A minibinder for a Zoogloeaceae nuclease

A phenylalanine on a loop just past a helix is the landmark of this site, flanked by a hydrophobic patch and several arginines. The target is an SNase domain nuclease from Zoogloeaceae, and the binder has 72 residues. All structures are computed, and each effect comes from comparing predicted interfaces rather than from measurement.

Target sequence: MTGYAAAALFTLGSLQTSSAYELTGRIISIADGDTVTLLDANLQQHKIRLSGIDAPERRQPFGNRSRLHLGALVFGRQVTADCPKTDRYNRAVCRLEVDGVDANLAQIEAGMAWHYKDYAREQRAPDRRRYAQAEDEARQSRRGLWADRAPVAPWDFRKARKNTPR

Starting binder: QDSVFDKLEKLFRDNGDSKAIDKFFDKYRKKFLAAQDDDDDDDDDDDDDDDASKFFDEFDDMMNELLDKLLQ

Predicted structure:
Amino acid sequence: MTGYAAAALFTLGSLQTSSAYELTGRIISIADGDTVTLLDANLQQHKIRLSGIDAPERRQPFGNRSRLHLGALVFGRQVTADCPKTDRYNRAVCRLEVDGVDANLAQIEAGMAWHYKDYAREQRAPDRRRYAQAEDEARQSRRGLWADRAPVAPWDFRKARKNTPR
Amino acid sequence: QDSVFDKLEKLFRDNGDSKAIDKFFDKYRKKFLAAQDDDDDDDDDDDDDDDASKFFDEFDDMMNELLDKLLQ
Repeated sequence: MTGYAAAALFTLGSLQTSSAYELTGRIISIADGDTVTLLDANLQQHKIRLSGIDAPERRQPFGNRSRLHLGALVFGRQVTADCPKTDRYNRAVCRLEVDGVDANLAQIEAGMAWHYKDYAREQRAPDRRRYAQAEDEARQSRRGLWADRAPVAPWDFRKARKNTPR
Repeated sequence: QDSVFDKLEKLFRDNGDSKAIDKFFDKYRKKFLAAQDDDDDDDDDDDDDDDASKFFDEFDDMMNELLDKLLQ
């Protein structure tokens, strides 16, 4: 039979608009500690920005470690991505789940990313609270980037680089 | 890589057995994890020269080439 299966295919393949959506597929690229590429069953690539977190930049301290930690969580694995929106750069902004583990939260728990409150305003309140608590615990335990007594937030690092000659 | 690449290309083009595609990704994930455990335990700075970081860059190049061929 054809009707409902065809409708499901249309829903999956054609509706990437301002409403929330879900992606499933394999993580085939880890750009940094909060950005990955998902390959879906139709071989379409989706660039995903992990919602609610901000990882150290590639050239920032812990940037490479944050990237590798995310890789250990998700690289090559089938994941589900809960995506409240697509951003202006055409990245899906998503919470990644693999085997029941919230990978975004796991980055914060390990001290490999910051809970970024300004972008996190689009988070549901329970998730926002859980991410804030995980960051506080990572800070208190001095995990990952919190081993540095004066860590620089990625958004401050980006501002400092704009003001520095090449 | 040539014969592995050719087999994977055929597999993807044939709308292939998802089990074989799963096996491909499982193999490369295991290689990544092994590269992380291959500790020449230099306290690596956040430099992009370590083996695990290079693995991601090389895998990304291979996948882009494969997907580009499949879309031709």

The binder's second and third helices surround that landmark, Phe75, while the aspartate-rich loop between them faces the target's Arg58, Asn64 and Arg65. Each variant is made from the template, the best design so far, and compared with it. Mutations are always in the binder, and the residues they touch belong to the target.

1. Phenylalanine 25 to arginine, with methionine 63 to phenylalanine. Phe25, in helix 2, rests on the target's Arg26, Ile28 and Gly76; Met63, in helix 3, has no stable partner. The pair greatly weakens predicted binding, and no reliable pose emerges. A positive charge beside the target's Arg26 may be responsible, though the mutations are not separated.

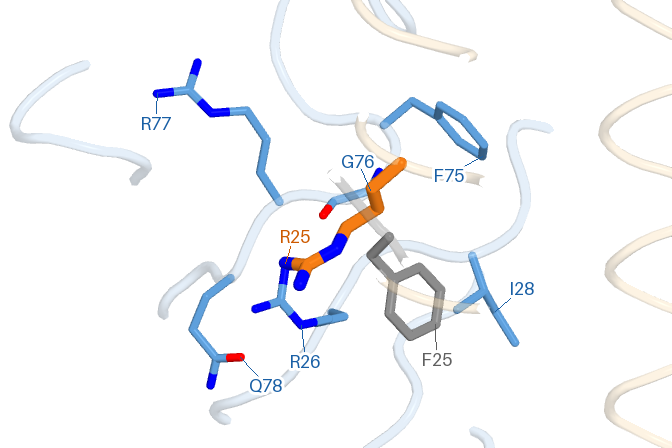
Phenylalanine 25 to arginine, overlaid on the template's pose near Arg26, Ile28 and Gly76, with the old side chain gray, the new one orange and target residues blue. Each close-up shows one of several predicted models, with close polar atoms joined by dashes; the text goes by what most predictions agree on, which may be fewer bonds.

2. Phenylalanine 25 to isoleucine, with arginine 29 to tryptophan. Phe25 spans three target residues, and Arg29, also in helix 2, hydrogen-bonds to the backbone of Gly71, Ala72 and Phe75. The modelled interface is likely worse than the template's. Ile25 reaches only Gly76, and Trp29 lies against Leu68 and Phe75 without those bonds. The binder's Phe32 also loses its contacts, so the new packing probably cannot repay the losses.

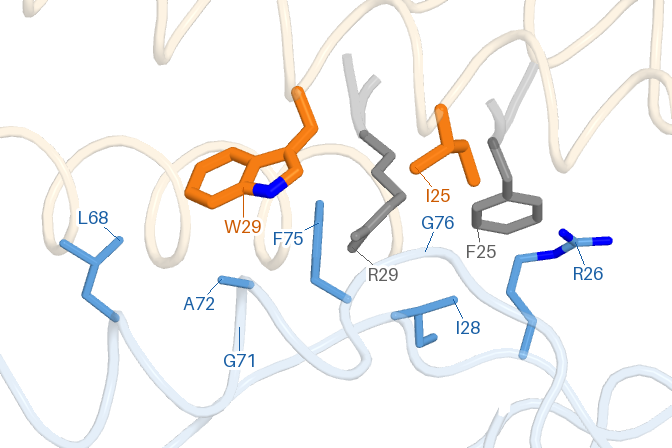
Phenylalanine 25 to isoleucine and arginine 29 to tryptophan, with the target's Arg26, Leu68, Phe75 and Gly76.

3. Phenylalanine 12 to tyrosine, with leucine 33 to aspartate. Phe12, in helix 1, touches the target's Leu43; Leu33, in helix 2, touches Ala72. Predicted affinity drops sharply, and the binder cannot be placed with confidence. A carboxylate against nonpolar Ala72 seems the harsher change.

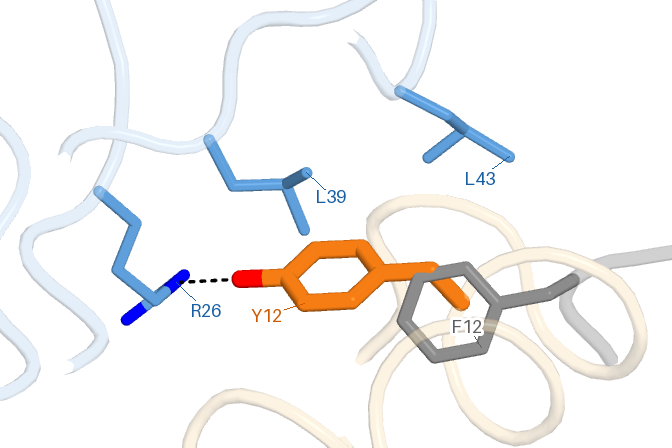
Phenylalanine 12 to tyrosine, with the target's Leu39 and Leu43.

4. Phenylalanine 59 to asparagine, with leucine 70 to alanine, both in helix 3. Phe59 covers the target's Ile28 and Phe75, while Leu70 grazes Leu43. In the prediction, binding deteriorates badly and no dependable pose remains. A small polar amide is probably poor cover for two hydrophobic side chains.

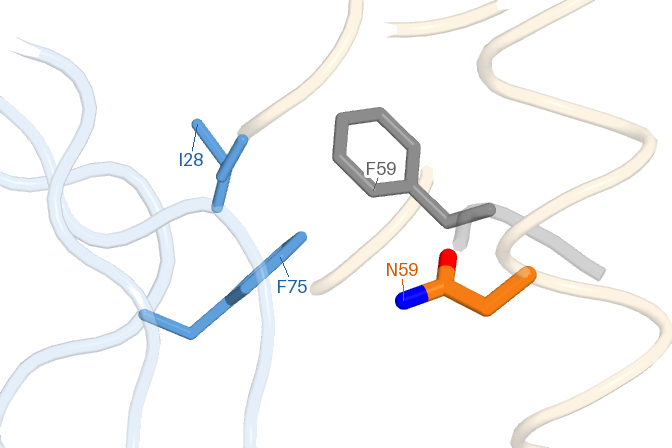
Phenylalanine 59 to asparagine, overlaid on the template's pose beside the target's Ile28 and Phe75.

5. Aspartate 46 to leucine, with methionine 63 to valine. Asp46, in the loop, touches the target's Pro61, hydrogen-bonds to the Phe62 backbone and forms a salt bridge with Arg65; Met63 has no steady partner. The modelled binder appears to hold less tightly. Leu46 makes no lasting contact and Val63 only brushes Ile28, suggesting that the carboxylate is missed.

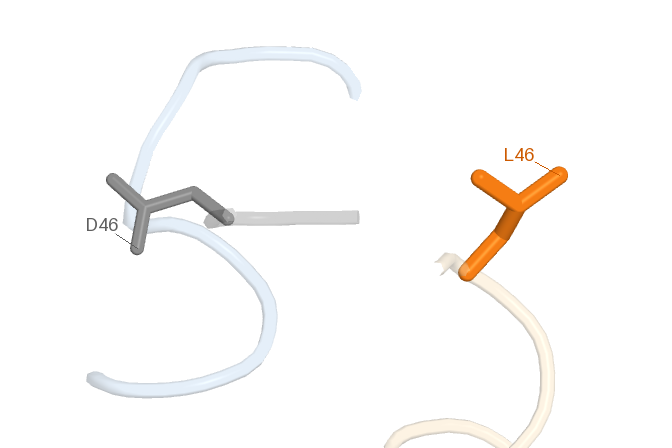
Aspartate 46 to leucine, with the old binder overlaid on the new pose and no target residue near enough to draw.

6. Aspartate 44 to tyrosine, with phenylalanine 56 to tryptophan. Asp44, in the loop, has no stable contact; Phe56, in helix 3, sits among the target's Ile30, Arg67, Leu68, Gly71 and Phe75. These mutations weaken computed binding considerably. Tyr44 finds no partner. Trp56 gains Ser29 and a hydrogen bond to the Ile30 backbone but leaves Leu68, and the binder's Phe55 loses Phe75. The larger ring may crowd the site.

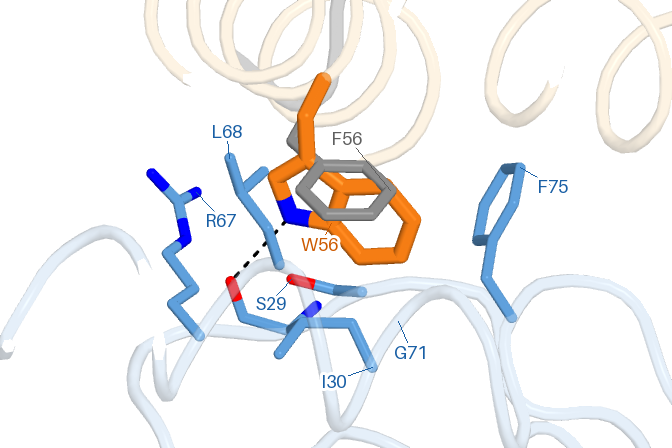
Phenylalanine 56 to tryptophan, with the target's Ser29, Ile30, Arg67 and Phe75.

7. Phenylalanine 12 to leucine, with arginine 29 to tyrosine. Phe12 meets the target's Leu43, and Arg29 bonds to three backbone positions. The predicted interface is likely poorer than the template's. Leu12 scarcely reaches Leu43, and Tyr29 touches Phe75 but keeps only the bond to Ala72. Arginine's several hydrogen-bond donors probably suit the end of this target helix better than a ring does.

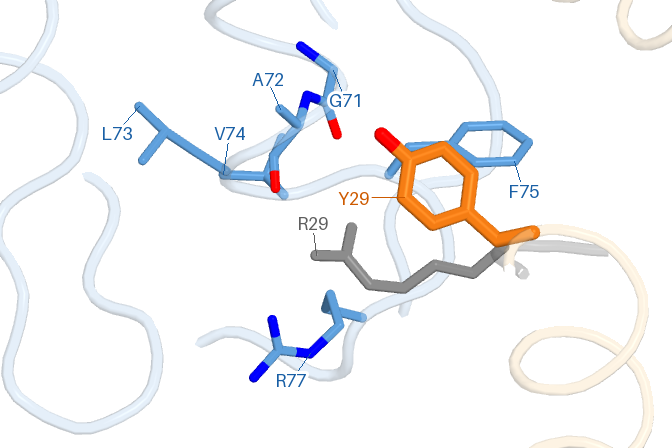
Arginine 29 to tyrosine, with the target's Gly71, Ala72 and Phe75.

8. Phenylalanine 56 to methionine, with phenylalanine 59 to methionine. Together the rings cover the target's surface from Ile28 and Ile30 to Leu68 and Phe75. Expected affinity goes down. Met56 retains only Ile30 and Arg67, and Met59 only Phe75. Two flexible chains seem to cover this patch less well.

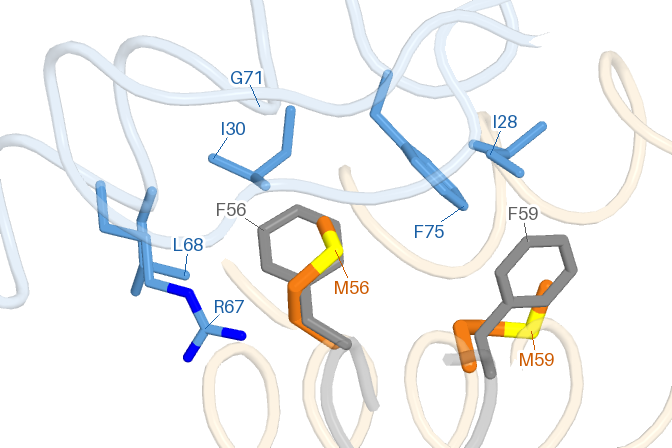
Phenylalanines 56 and 59 to methionine, with the target's Ile28, Ile30, Arg67 and Phe75.

9. Aspartate 45 to serine, in the loop, with leucine 71 to histidine, at the end of helix 3. Neither old residue has a stable target contact. For this variant, predicted binding improves. Ser45 lies against the target's Arg65 and hydrogen-bonds to it, and His71 grazes Leu43 and Gln44. Either may help by adding contact at the margins. Both mutations enter the template.

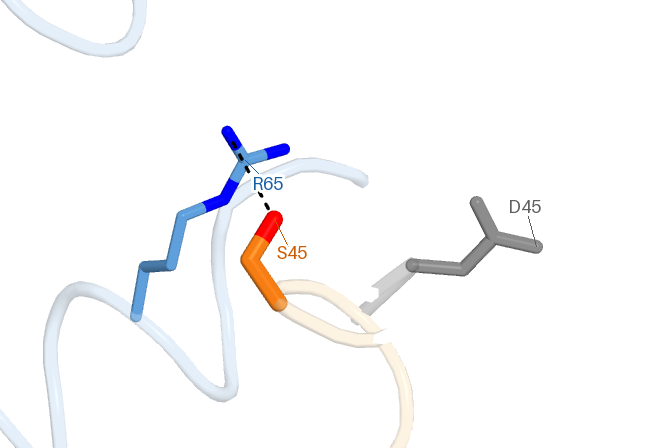
Aspartate 45 to serine beside the target's Arg65, with the old binder overlaid on the new pose.

10. Phenylalanine 56 to tyrosine, with phenylalanine 59 to leucine. Both rings touch the target's Phe75, with Phe56 also on Ile30 and Phe59 on Ile28. The binder is predicted to hold far less tightly, with no trustworthy pose. An enclosed hydroxyl at 56, a lost ring at 59, or both could be the cause.

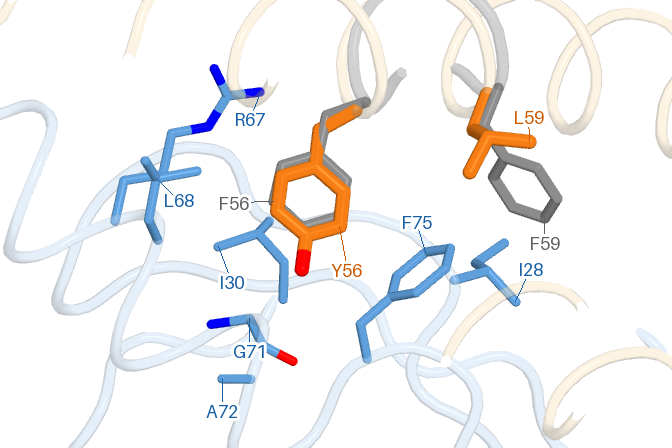
Phenylalanine 56 to tyrosine and phenylalanine 59 to leucine, with the target's Ile28, Ile30 and Phe75.

11. Phenylalanine 32 to leucine, with phenylalanine 56 to glutamine. Phe32, in helix 2, lies on the target's Gly71, Ala72 and Phe75, and Phe56 shares Gly71 and Phe75 with it. The pair markedly weakens modelled binding. Leu32 loses steady contact, Gln56 only skims Phe75, and the pose moves, detaching the binder's Asp46. Too little hydrophobic surface probably remains to seat the helices.

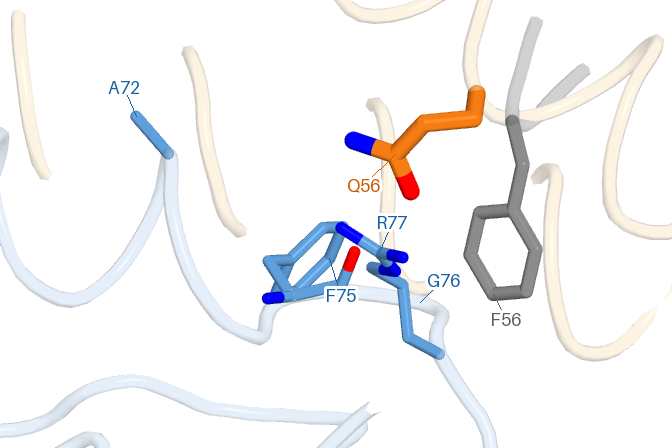
Phenylalanine 56 to glutamine near the target's Ala72 and Phe75, with the old binder overlaid on the new pose.

12. Phenylalanine 25 to valine, with aspartate 46 to leucine. Phe25 covers the target's Arg26, Ile28 and Gly76; Asp46 holds Pro61, Phe62 and Arg65. The computed interface is likely worse than the template's. Val25 misses Ile28, Leu46 again has no partner, and the binder's Asp48 and Asp50 release Arg58 and Asn64. Asp46 may help position the whole loop.

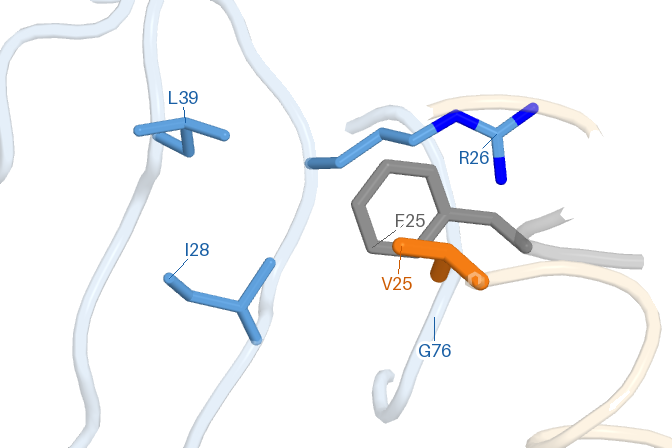
Phenylalanine 25 to valine, with the target's Arg26, Ile28 and Gly76.

13. Phenylalanine 32 to asparagine, with leucine 33 to tyrosine. Phe32 rests on the target's Gly71, Ala72 and Phe75, and Leu33 now just brushes Ala72. Predicted affinity falls steeply, leaving no credible pose. The flat glycine-alanine surface probably needs a broad nonpolar partner, although bulk at 33 could also interfere.

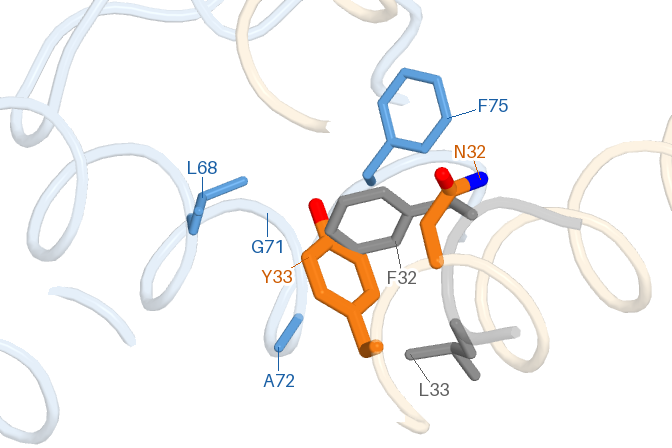
Phenylalanine 32 to asparagine and leucine 33 to tyrosine, with the target's Gly71, Ala72 and Phe75.

14. Phenylalanine 25 to leucine, with phenylalanine 56 to tryptophan. Phe25 reaches from the target's Arg26 to Gly76, and Phe56 from Ile30 to Leu68 and Gly71. Modelled binding deteriorates greatly. Leu25 loses Gly76, Trp56 trades Leu68 and Gly71 for Ser29, and the binder's loop lets go of Pro61 and Phe62. Both Trp56 variants fare badly, consistent with a size limit there.

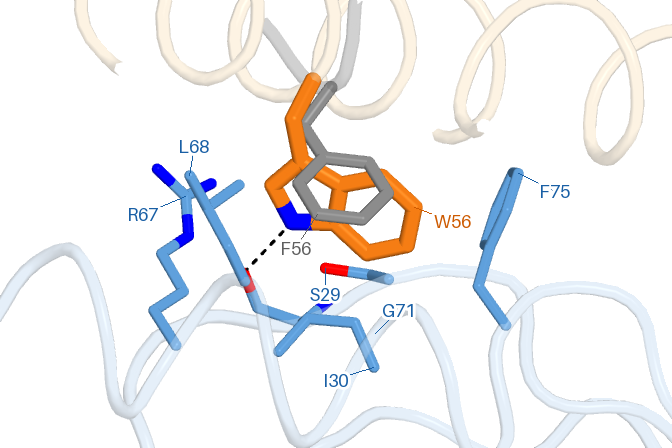
Phenylalanine 56 to tryptophan, with the target's Ser29, Ile30, Leu68 and Gly71.

15. Alanine 52 to leucine, with phenylalanine 59 to methionine. Ala52, early in helix 3, touches the target's Leu68; Phe59 bridges Ile28 and Phe75. The binder appears much more loosely bound in the model. Leu52 adds Asn64, Met59 again misses Ile28, and the binder settles differently, with its Arg29 leaving Phe75. Bulk at 52 may displace a helix that is less well held at 59.

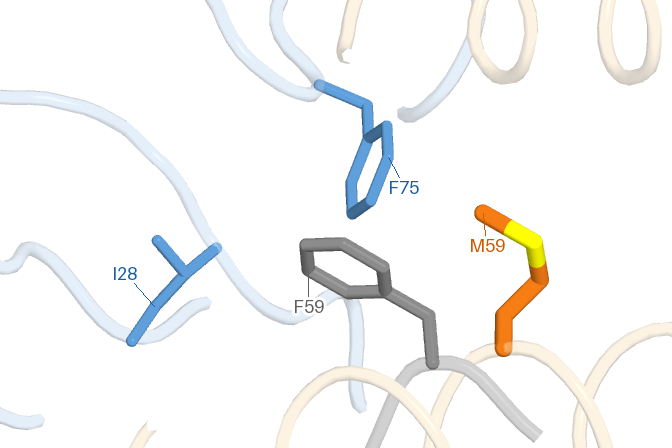
Phenylalanine 59 to methionine, with the target's Ile28 and Phe75.

16. Phenylalanine 12 to tyrosine, with phenylalanine 56 to leucine. Phe12 now only grazes the target's Leu39 and Leu43; Phe56 touches Ile30, Arg67, Leu68, Gly71 and Phe75. The pair strengthens predicted binding. Tyr12 settles on Leu43, Leu56 keeps Ile30, Arg67 and Phe75, and the binder's Phe32 exchanges Ala72 for Leu68. A compact hydrophobe at 56 may let the helices seat better, but neither mutation is isolated. Tyr12's presence here points toward Asp33 as the problem in variant 3. Both mutations join the template.

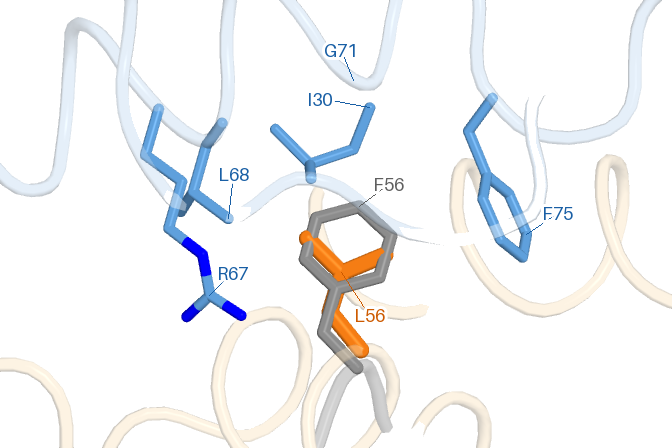
Phenylalanine 56 to leucine, with the target's Ile30, Arg67, Leu68 and Phe75.

17. Aspartate 48 to proline, with aspartate 60 to alanine. Asp48, in the loop, forms a salt bridge with the target's Arg58; Asp60, in helix 3, hydrogen-bonds to Ser29. The predicted interface is likely about equal to the template's, which stays. Pro48 skims Asn64, and Ala60 skims Ile28 and Ser29. New bonds from the binder's Asp46 to the Asn64 and Arg65 backbone may offset the losses.

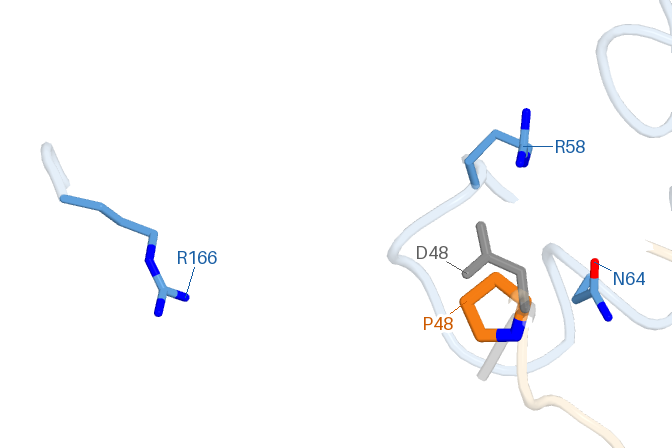
Aspartate 48 to proline, with the target's Arg58 and Asn64.

18. Aspartate 48 to proline, with alanine 52 to glycine. Asp48 pairs with the target's Arg58, and Ala52 touches Leu68. Expected affinity is essentially flat, so the template is kept. Pro48 and Gly52 barely reach Asn64 and Leu68, respectively, while the binder's Asp46 gains backbone bonds from Gly63 through Arg65. The Arg58 salt bridge again looks dispensable.

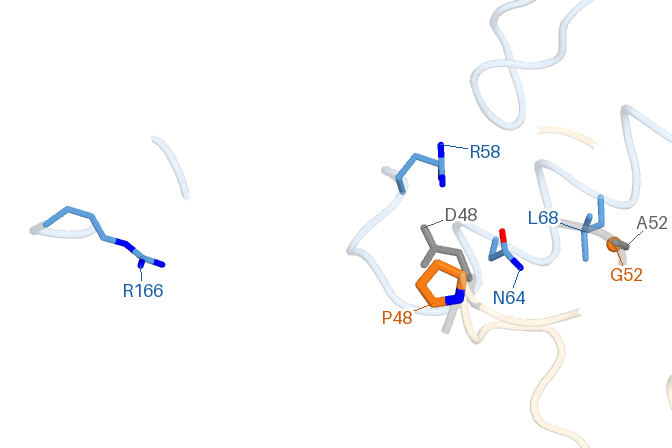
Aspartate 48 to proline and alanine 52 to glycine, with the target's Arg58, Asn64 and Leu68.

19. Phenylalanine 25 to tyrosine, with leucine 70 to phenylalanine. Phe25 lies on the target's Arg26, Ile28 and Gly76, and Leu70 brushes Leu43. Predicted binding persists about unchanged, and the template stands. Tyr25 keeps all three contacts, probably because the ring is preserved. Phe70 meets Leu43 more fully, with no evident net gain.

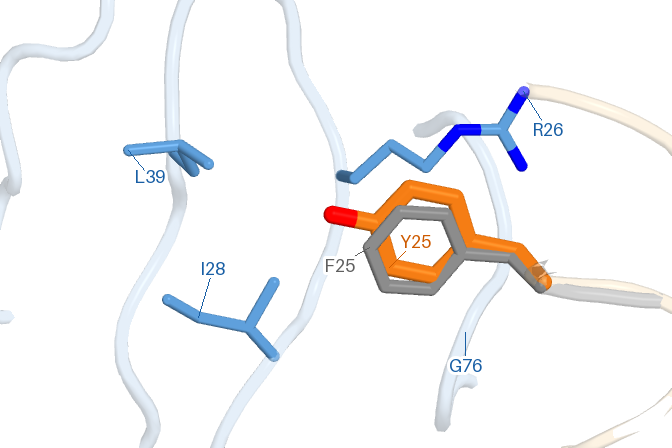
Phenylalanine 25 to tyrosine, with the target's Arg26, Ile28 and Gly76.

The best design is variant 16, carrying Tyr12, Ser45, Leu56 and His71. Its modelled interface is confident and far better than the starting one. In it, His71 hydrogen-bonds to the target's Leu43 backbone, and the binder's Asp44 and Asp46, rather than Ser45, engage Arg65.

Final binder: QDSVFDKLEKLYRDNGDSKAIDKFFDKYRKKFLAAQDDDDDDDDSDDDDDDASKFLDEFDDMMNELLDKLHQ

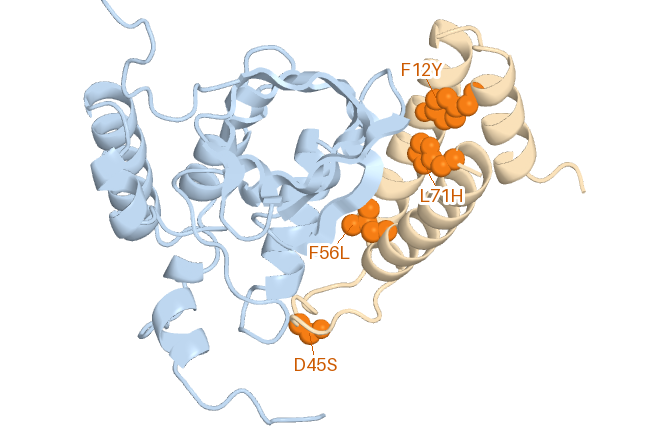
The final complex, target pale blue and binder pale orange, with side chains that differ from the start as orange spheres.

Because mutations come in pairs, preferences at single positions remain inferences. The predictions favor a hydrophobic collar around the target's Phe75: phenylalanine at binder positions 32 and 59, with leucine at 56 reaching Ile30. Position 25 favors phenylalanine or tyrosine over the target's Arg26, Ile28 and Gly76. Two polar anchors complete the interface: the binder's Arg29 on the backbone of Gly71, Ala72 and Phe75, and its Asp46 on Phe62 and Arg65. At the margins, the predictions favor Tyr12 and His71 near the target's Leu43 and serine at 45, and they tolerate changes at 48, 60 and 70. They argue against polar or oversized side chains at 56, giving up the rings at 25, 32 or 59, a charge at 33, bulk at 52, and replacing either anchor with a hydrophobic or aromatic residue.